# Reading an antibody interface with acylphosphatase

The target is an acylphosphatase from Acidobacteriota.

Target sequence: MHVSRRYVISGRVQGVGFRYFTQDAAVREDVCGWVRNMADGRVEVEAEGETEAVQRFEIRVRCGPPGARVDGVETTDRGVGVVSDPTPAPRRRNTGFAIR

Starting antibody Fv, numbered sequentially along each chain: VH: QVQLVQSGGEVKKPGASVKVSCKASGYTFTNLLISWVRQAPGQGLEWMGWIKLSSGLTNYEQKFQGRVTMTTDTSTGTAYMELRSLTSDDTAVYYCARNPPDIINPDYEDDKDVWGQGTTVTVSS VL: DIQLTQSPDSLAVSLGERATINCKSSQSLYSSFFKKSDLAWYQQKPGQPPKLLIYWASIRASGVPDRFSGSGSGTDFTLTISSLQAEDVAVYYCQQWYKLPLTFGGGTKVDIK

The two are predicted to dock like this:
Amino acid sequence: MHVSRRYVISGRVQGVGFRYFTQDAAVREDVCGWVRNMADGRVEVEAEGETEAVQRFEIRVRCGPPGARVDGVETTDRGVGVVSDPTPAPRRRNTGFAIR
Amino acid sequence: QVQLVQSGGEVKKPGASVKVSCKASGYTFTNLLISWVRQAPGQGLEWMGWIKLSSGLTNYEQKFQGRVTMTTDTSTGTAYMELRSLTSDDTAVYYCARNPPDIINPDYEDDKDVWGQGTTVTVSS
Amino acid sequence: DIQLTQSPDSLAVSLGERATINCKSSQSLYSSFFKKSDLAWYQQKPGQPPKLLIYWASIRASGVPDRFSGSGSGTDFTLTISSLQAEDVAVYYCQQWYKLPLTFGGGTKVDIK
């Protein structure tokens, strides 16, 4: 099952390598999406992938890198999809996981 | 200095449950992670899951979902692992470990590796 | 799941000689953020719990003698005991913490020849 989620992460989460840490977590779990710093000091993440992979990714993001303090994570489900392509064709590796 | 002291060995019949205790001695229980690992006779090590002592938050390995419950008693600094519906395949030594290398410990630095002495659980018909 | 394959299953080495243990991962354990591989080595003597020897593939844990060294990155890792001592008779396990579930290698038994 394929899910898409958005996270808004609060705390001491900018200037601590959080975006690169999040990208690393996405590579480990083969999760696509992006991460950015928000002007208000929070970090915003959008993640898409297999349900279990996104769940494991989320565990890492809630921990954060050394030097971070995660005070809260607001989660918004953006969709739950059944993969509609029945063909076992080779998939293009899409955008991967970008830092914005 | 932190030590982990586990409850004594147990002999169980198939279908029973076992509850193993792991008492953390030491005075900083905030953010203490207790992982449970088992080892069948003559076999390698198998990760079961973890519990955060301060919050009771758990994560279980999929094969144990539905059969394992990990709990904590913050007043005594004790973690518990209960395994239900025992079979002979559950015969093993069960270990608890403090803050081992784990995905939730991303800045792992060896401060001191601490394992309990192990609890032997024997399941025989 | 990440599979860790250790070789050899057992090894006999004369006192004072080198022991070499290999661990191969079914996928890369390399973290681009930490620039290190999420692999640990444990020693387990009979009747004792495991003891951490090496973490981050190559960093010795506190109190571990310098005859123990780890090397490798990505998928291929090695534990070396440069001069085997009597107290080094044990089973050695690699373990990955790159992703859940955490998995161990099957172990390598080291004996004195």

All structures and binding effects described here were computed, and none has been tested by experiment.

## 1. VH K52→L + VH N105→Q

Neither VH K52 in CDR-H2 nor VH N105 in CDR-H3 had a steady target contact. The calculation favored the mutant, which became the template, the design on which further replacements were made.

VH L52 packed against target R62, while VH Q105 only grazed target P66. The pose shifted: VH W50 gained target I59, VH L57 gained target E58 and I59, and VH D107 left target P66. Leucine can lie along an arginine's aliphatic stem without repelling its charge, which may explain the gain, though neither replacement was tested alone.

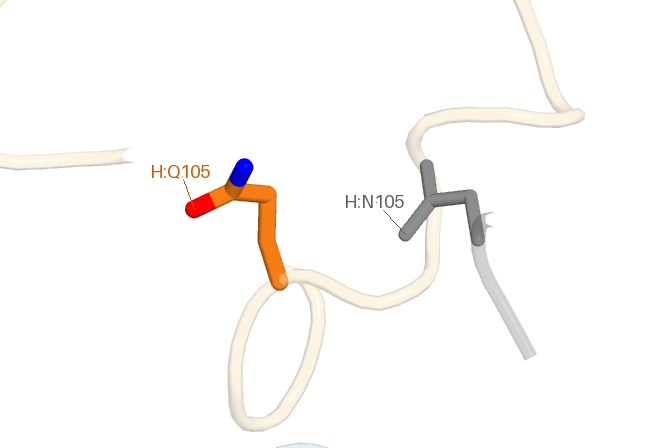
VH N105→Q, with the old binder laid onto the new pose and no target residue near enough to draw; close-ups show old side chains gray, new ones orange and target residues blue. Only one of the repeated predictions is pictured each time, with dashes for its possible hydrogen bonds; only those that persist from model to model count as bonds in the text.

## 2. VH I104→L + VL F33→M

VH I104 rested on target C63, and VL F33 in CDR-L1 lay against target G17, Y20, F21, D24 and P65. The pair was predicted to be damaging.

VH L104 made no steady contact, and VL M33 kept only target Y20, F21 and D24. Both positions stayed hydrophobic, so shape probably mattered: a flexible methionine cannot reproduce a broad ring.

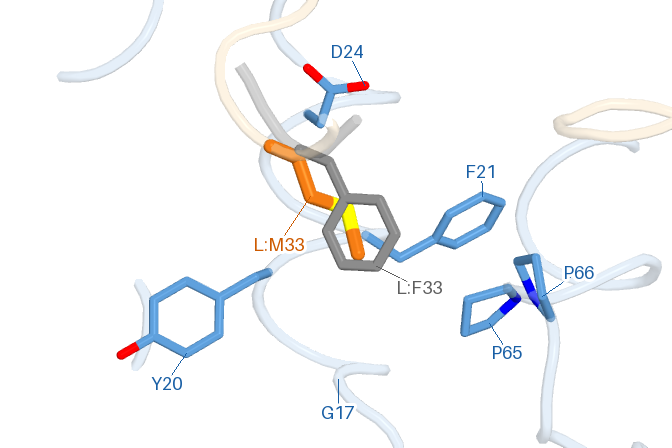
VL F33→M with target G17, Y20, F21, D24, P65 and P66.

## 3. VL S31→G + VL D38→Y

In CDR-L1, VL S31 hydrogen-bonded to target D24 and R28, and VL D38 formed a salt bridge with that arginine. The calculation was essentially indifferent, and the template stayed.

VL G31 barely reached target D24, but VL Y38 hydrogen-bonded to both target residues and packed on the arginine. The tyrosine may have compensated for the missing serine hydroxyl and salt bridge.

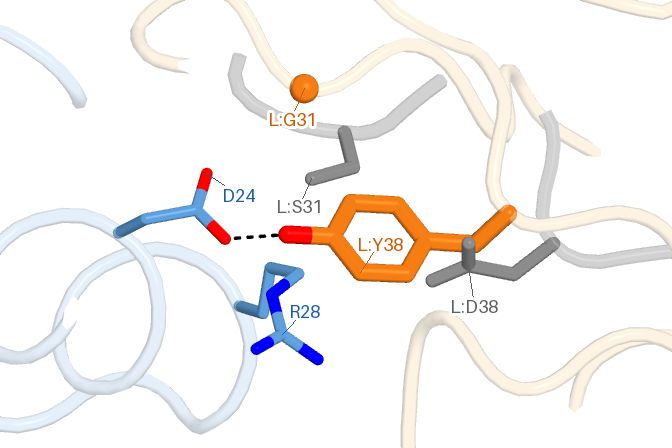
VL S31→G + VL D38→Y with target D24 and R28.

## 4. VH L57→G + VL F33→I

VH L57 in CDR-H2 covered target E58, I59 and R62, while VL F33 occupied the patch around target Y20 and F21. This mutant was disfavored by the calculation.

VH G57 merely brushed target I59. VL I33 touched target Y20, Q23 and D24 but missed F21, and VH N59 lost a hydrogen bond to the target Q55 backbone. Reduced nonpolar coverage at both positions was a plausible cost.

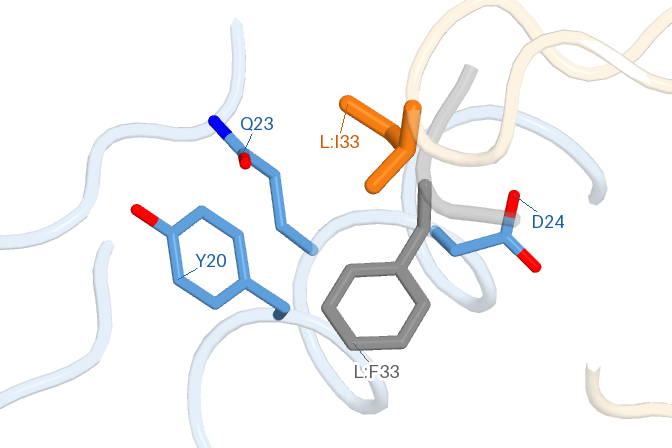
VL F33→I with target Y20, Q23 and D24, the old binder laid onto the new pose.

## 5. VH L52→M + VL S31→R

VH L52 leaned on target R62, and VL S31 bonded to target D24 and R28. The replacements were predicted to damage binding.

The antibody adopted a different pose, with VH M52 on target Y20 and VL R31 hydrogen-bonded to the backbone of target R62 and C63. A long, positive side chain may have fitted poorly beside target R28, but the rearrangement obscured the cause.

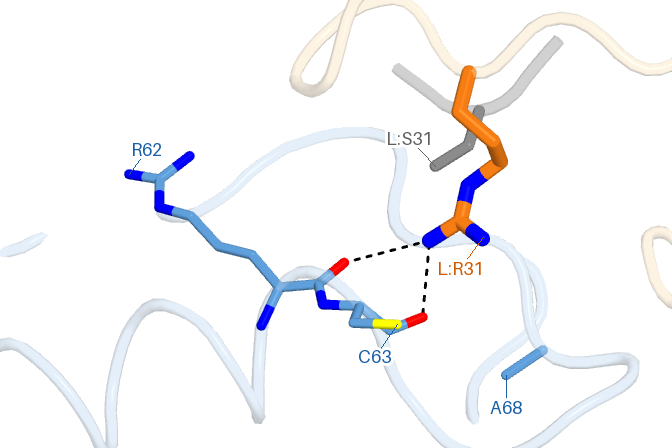
VL S31→R with target R62, C63 and A68, the old binder laid onto the new pose.

## 6. VH W50→Y + VL S32→H

VH W50 in CDR-H2 packed on target I59, and VL S32 in CDR-L1 made a backbone hydrogen bond to target D24. The calculation disfavored the combination.

VH Y50 retained its partner, but VL H32 hardly touched target D24. VH N59 also lost its bond to target Q55, and VL K99 left target R28. The smaller VH ring may have supported neighboring contacts less well.

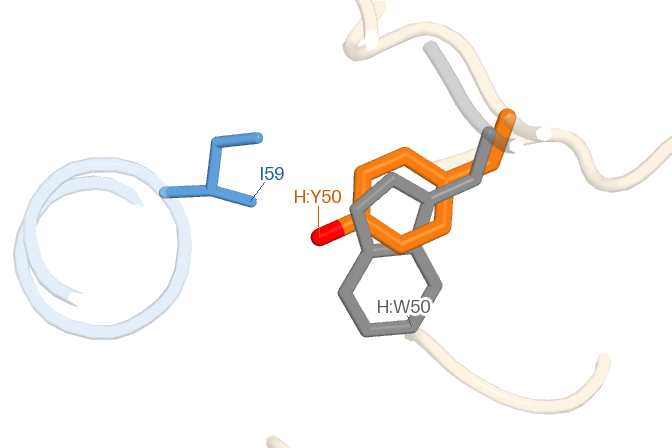
VH W50→Y with target I59.

## 7. VH L33→I + VH N59→D

VH L33 in CDR-H1 lightly touched target I59 and C63. VH N59 in CDR-H2 bonded to the target Q55 backbone and packed on target R56. The predicted damage was severe.

VH I33 settled on target C63, while VH D59 kept the packing but lost the hydrogen bond. Aspartate lacks asparagine's amide donor, a possible reason. Elsewhere, VH P106 left target P66 and VL F33 left target G17.

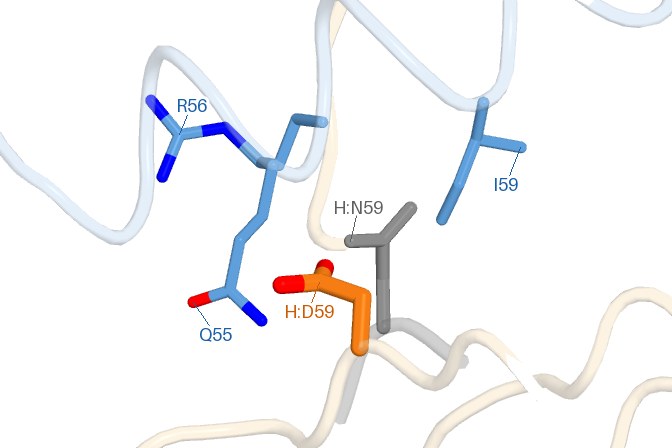
VH N59→D with target Q55, R56 and I59.

## 8. VH N31→L + VL D38→Q

VH N31 in CDR-H1 just reached target R62, and VL D38 paired with target R28. This mutant was strongly disfavored.

No reliable binding pose emerged, so new contacts could not be read. Losing the salt bridge may have hurt, although mutant 3 had tolerated that loss when tyrosine supplied other interactions.

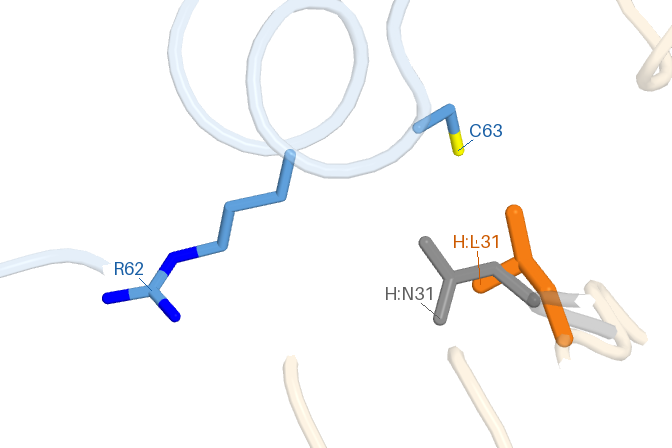
VH N31→L with target R62 and C63, the mutant laid onto the template's pose.

## 9. VH P106→A + VL F33→D

VH P106 in CDR-H3 packed against target P66, and the VL F33 ring against target G17, Y20, F21, D24 and P65. The calculation disfavored these replacements.

VH A106 only skimmed target G64 through A68. VL D33 still touched target Y20 and D24, but brought a negative charge close to that aspartate. Repulsion and lost ring packing probably outweighed a new bond from VH N31 to the target V70 backbone.

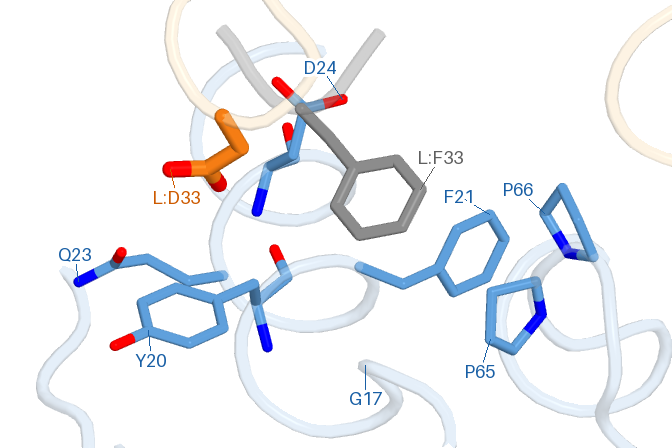
VL F33→D with target G17, Y20, F21, Q23, D24, P65 and P66.

## 10. VH I104→D + VL S32→I

VH I104 in CDR-H3 contacted target C63, and the VL S32 backbone bonded to target D24. Together, the replacements were predicted to be highly damaging.

VL I32 preserved the bond and added packing on target D24, whereas VH D104 had no steady partner. VH N59 also lost target Q55. Exchanging a hydrophobic contact for an unpaired charge seemed the likelier problem.

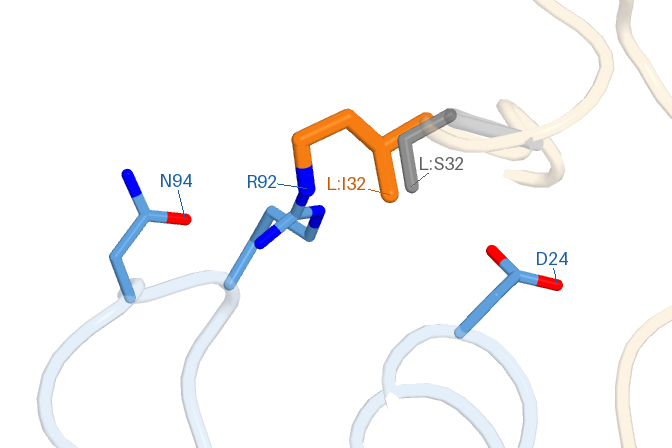
VL S32→I with target D24, R92 and N94.

## 11. VH N31→K + VH I104→P

VH N31 grazed target R62, while VH I104 sat on target C63. The mutant was disfavored relative to the template.

VH K31 hydrogen-bonded to the backbone of target C63 and A68, but VH P104 only brushed target P66. VH P106 lost that proline, and VH N59 lost target Q55. The added proline may have distorted CDR-H3, costing more than the new bonds returned.

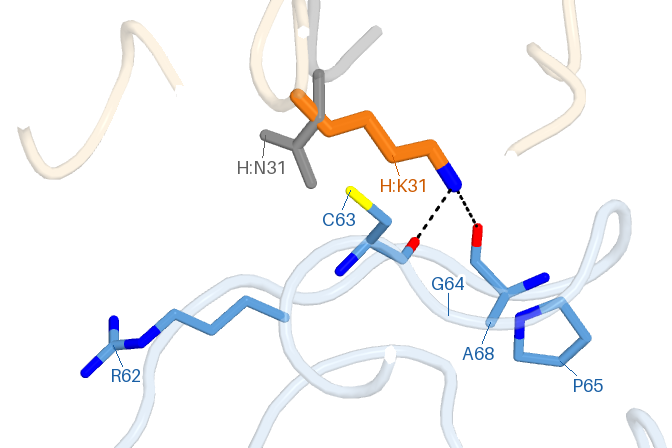
VH N31→K with target R62, C63, G64, P65 and A68.

## 12. VH L52→G + VL Y98→P

VH L52 packed on target R62. VL Y98 in CDR-L3 packed on target R28 and made backbone hydrogen bonds to target R28 and R60. The calculation heavily disfavored the pair.

The model could not place the antibody with confidence. Glycine removed a packing side chain, and proline removed a ring and a backbone NH, so either could have undermined the interface.

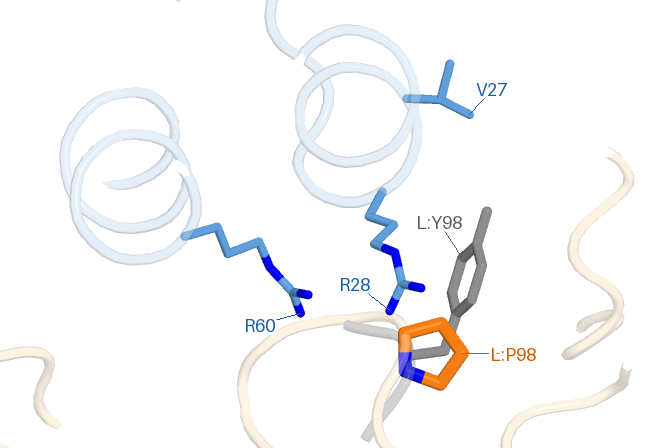
VL Y98→P with target V27, R28 and R60, the mutant laid onto the template's pose.

## 13. VL S32→R + VL W97→R

VL S32 made a backbone hydrogen bond to target D24, and VL W97 in CDR-L3 made one to target R60. The mutant was predicted to be advantageous and became the template.

VL R97 formed a backbone hydrogen bond with target R28, while VL R32 had no steady contact. VH P106 left target P66, and VL F33 left target P65. These contacts did not explain the gain.

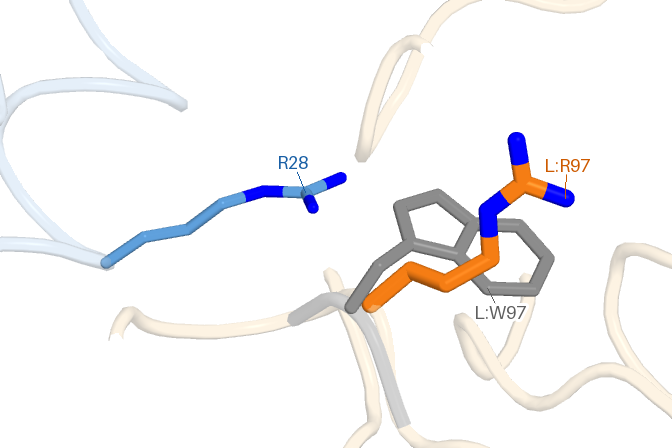
VL W97→R with target R28.

## 14. VH N31→K + VH L52→G

In the new template, VH N31 lightly touched target R62, C63 and V70, and VH L52 still packed on target R62. The calculation predicted substantial damage.

VH K31 grazed target C63 and A68, and VH G52 had no steady contact. As in mutant 12, removing the leucine accompanied a large setback, suggesting that its packing mattered.

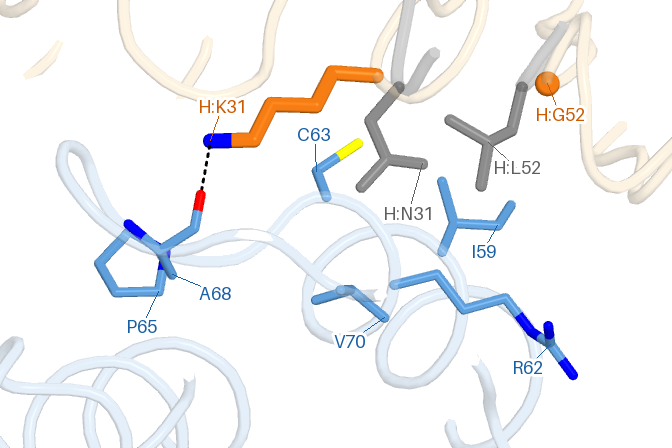
VH N31→K + VH L52→G with target I59, R62, C63, P65, A68 and V70.

## 15. VH N31→K + VL L102→I

VH N31 brushed target R62, C63 and V70, while VL L102 in CDR-L3 had no steady partner. The pair was predicted to be tolerated, with no clear benefit, and was not kept.

Neither new residue held a target contact, although VH Y108 gained target P66. Both positions appeared peripheral, which pointed further toward VH L52→G as the problem in mutant 14.

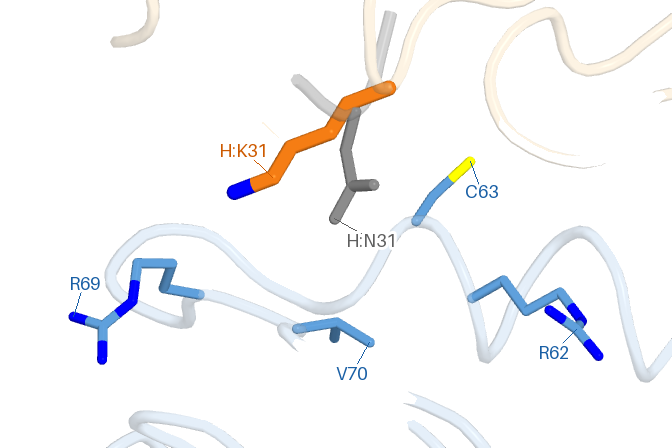
VH N31→K with target R62, C63, R69 and V70.

## 16. VH N31→K + VH Q105→N

VH N31 had the same light contacts, and VH Q105 in CDR-H3 now packed on target P66. The calculation favored this mutant, making it the template.

Neither VH K31 nor the restored VH N105 contacted the target steadily. VH I104 gained target P66 and VL F33 regained target P65, while VL K99 left target R28. The shorter asparagine may have let its neighbors settle against the target's proline loop, though its effect was not isolated.

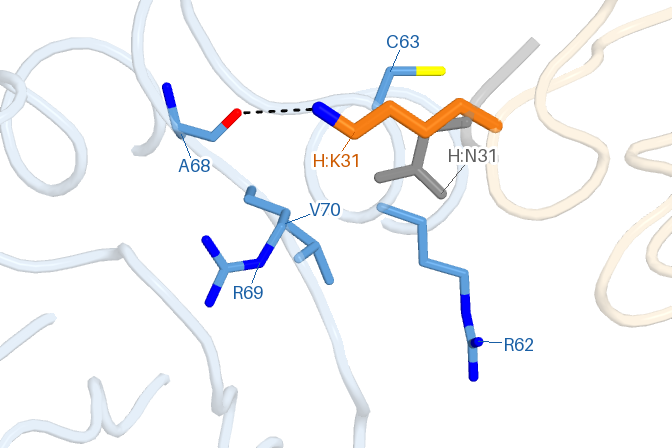
VH N31→K with target R62, C63, A68, R69 and V70.

## The resulting design and the target's preferences

Mutant 16 was the best overall, strongly favored over the start and with a confidently modeled interface. It carried VH N31→K + VH K52→L + VL S32→R + VL W97→R.

Its sequence: VH: QVQLVQSGGEVKKPGASVKVSCKASGYTFTKLLISWVRQAPGQGLEWMGWILLSSGLTNYEQKFQGRVTMTTDTSTGTAYMELRSLTSDDTAVYYCARNPPDIINPDYEDDKDVWGQGTTVTVSS VL: DIQLTQSPDSLAVSLGERATINCKSSQSLYSRFFKKSDLAWYQQKPGQPPKLLIYWASIRASGVPDRFSGSGSGTDFTLTISSLQAEDVAVYYCQQRYKLPLTFGGGTKVDIK

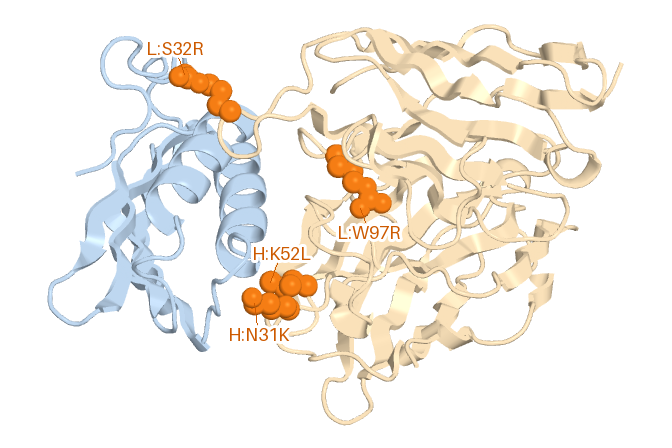
The final complex, with the target pale blue, the binder pale orange and side chains differing from the start as orange spheres.

The predictions favored nonpolar side chains along the target's E58–R62 helical face: VH L33 and W50 on target I59, VH L52 on target R62, and VH L57 on target E58. They also favored aromatic rings at VL F33 and F34, covering target Y20, F21 and the P65–P66 loop, with hydrophobic VH I104 alongside.

Target R28 and R60 were met by acids and backbone hydrogen bonds. VH D102 paired with both arginines, VL D38 paired with target R28, and CDR-L3 residues VL R97 and Y98 supplied the backbone bonds. Target D24 took a hydrogen bond from small, polar VL S31, and target D30 paired with VL K99.

The calculations argued against glycine at VH 52 or 57, proline at VH 104 or VL 98, and acids at VH 59, VH 104 or VL 33. Every mutant that replaced VL F33 or VH I104 was disfavored. Because replacements came in pairs, these preferences remain inferences from the predictions.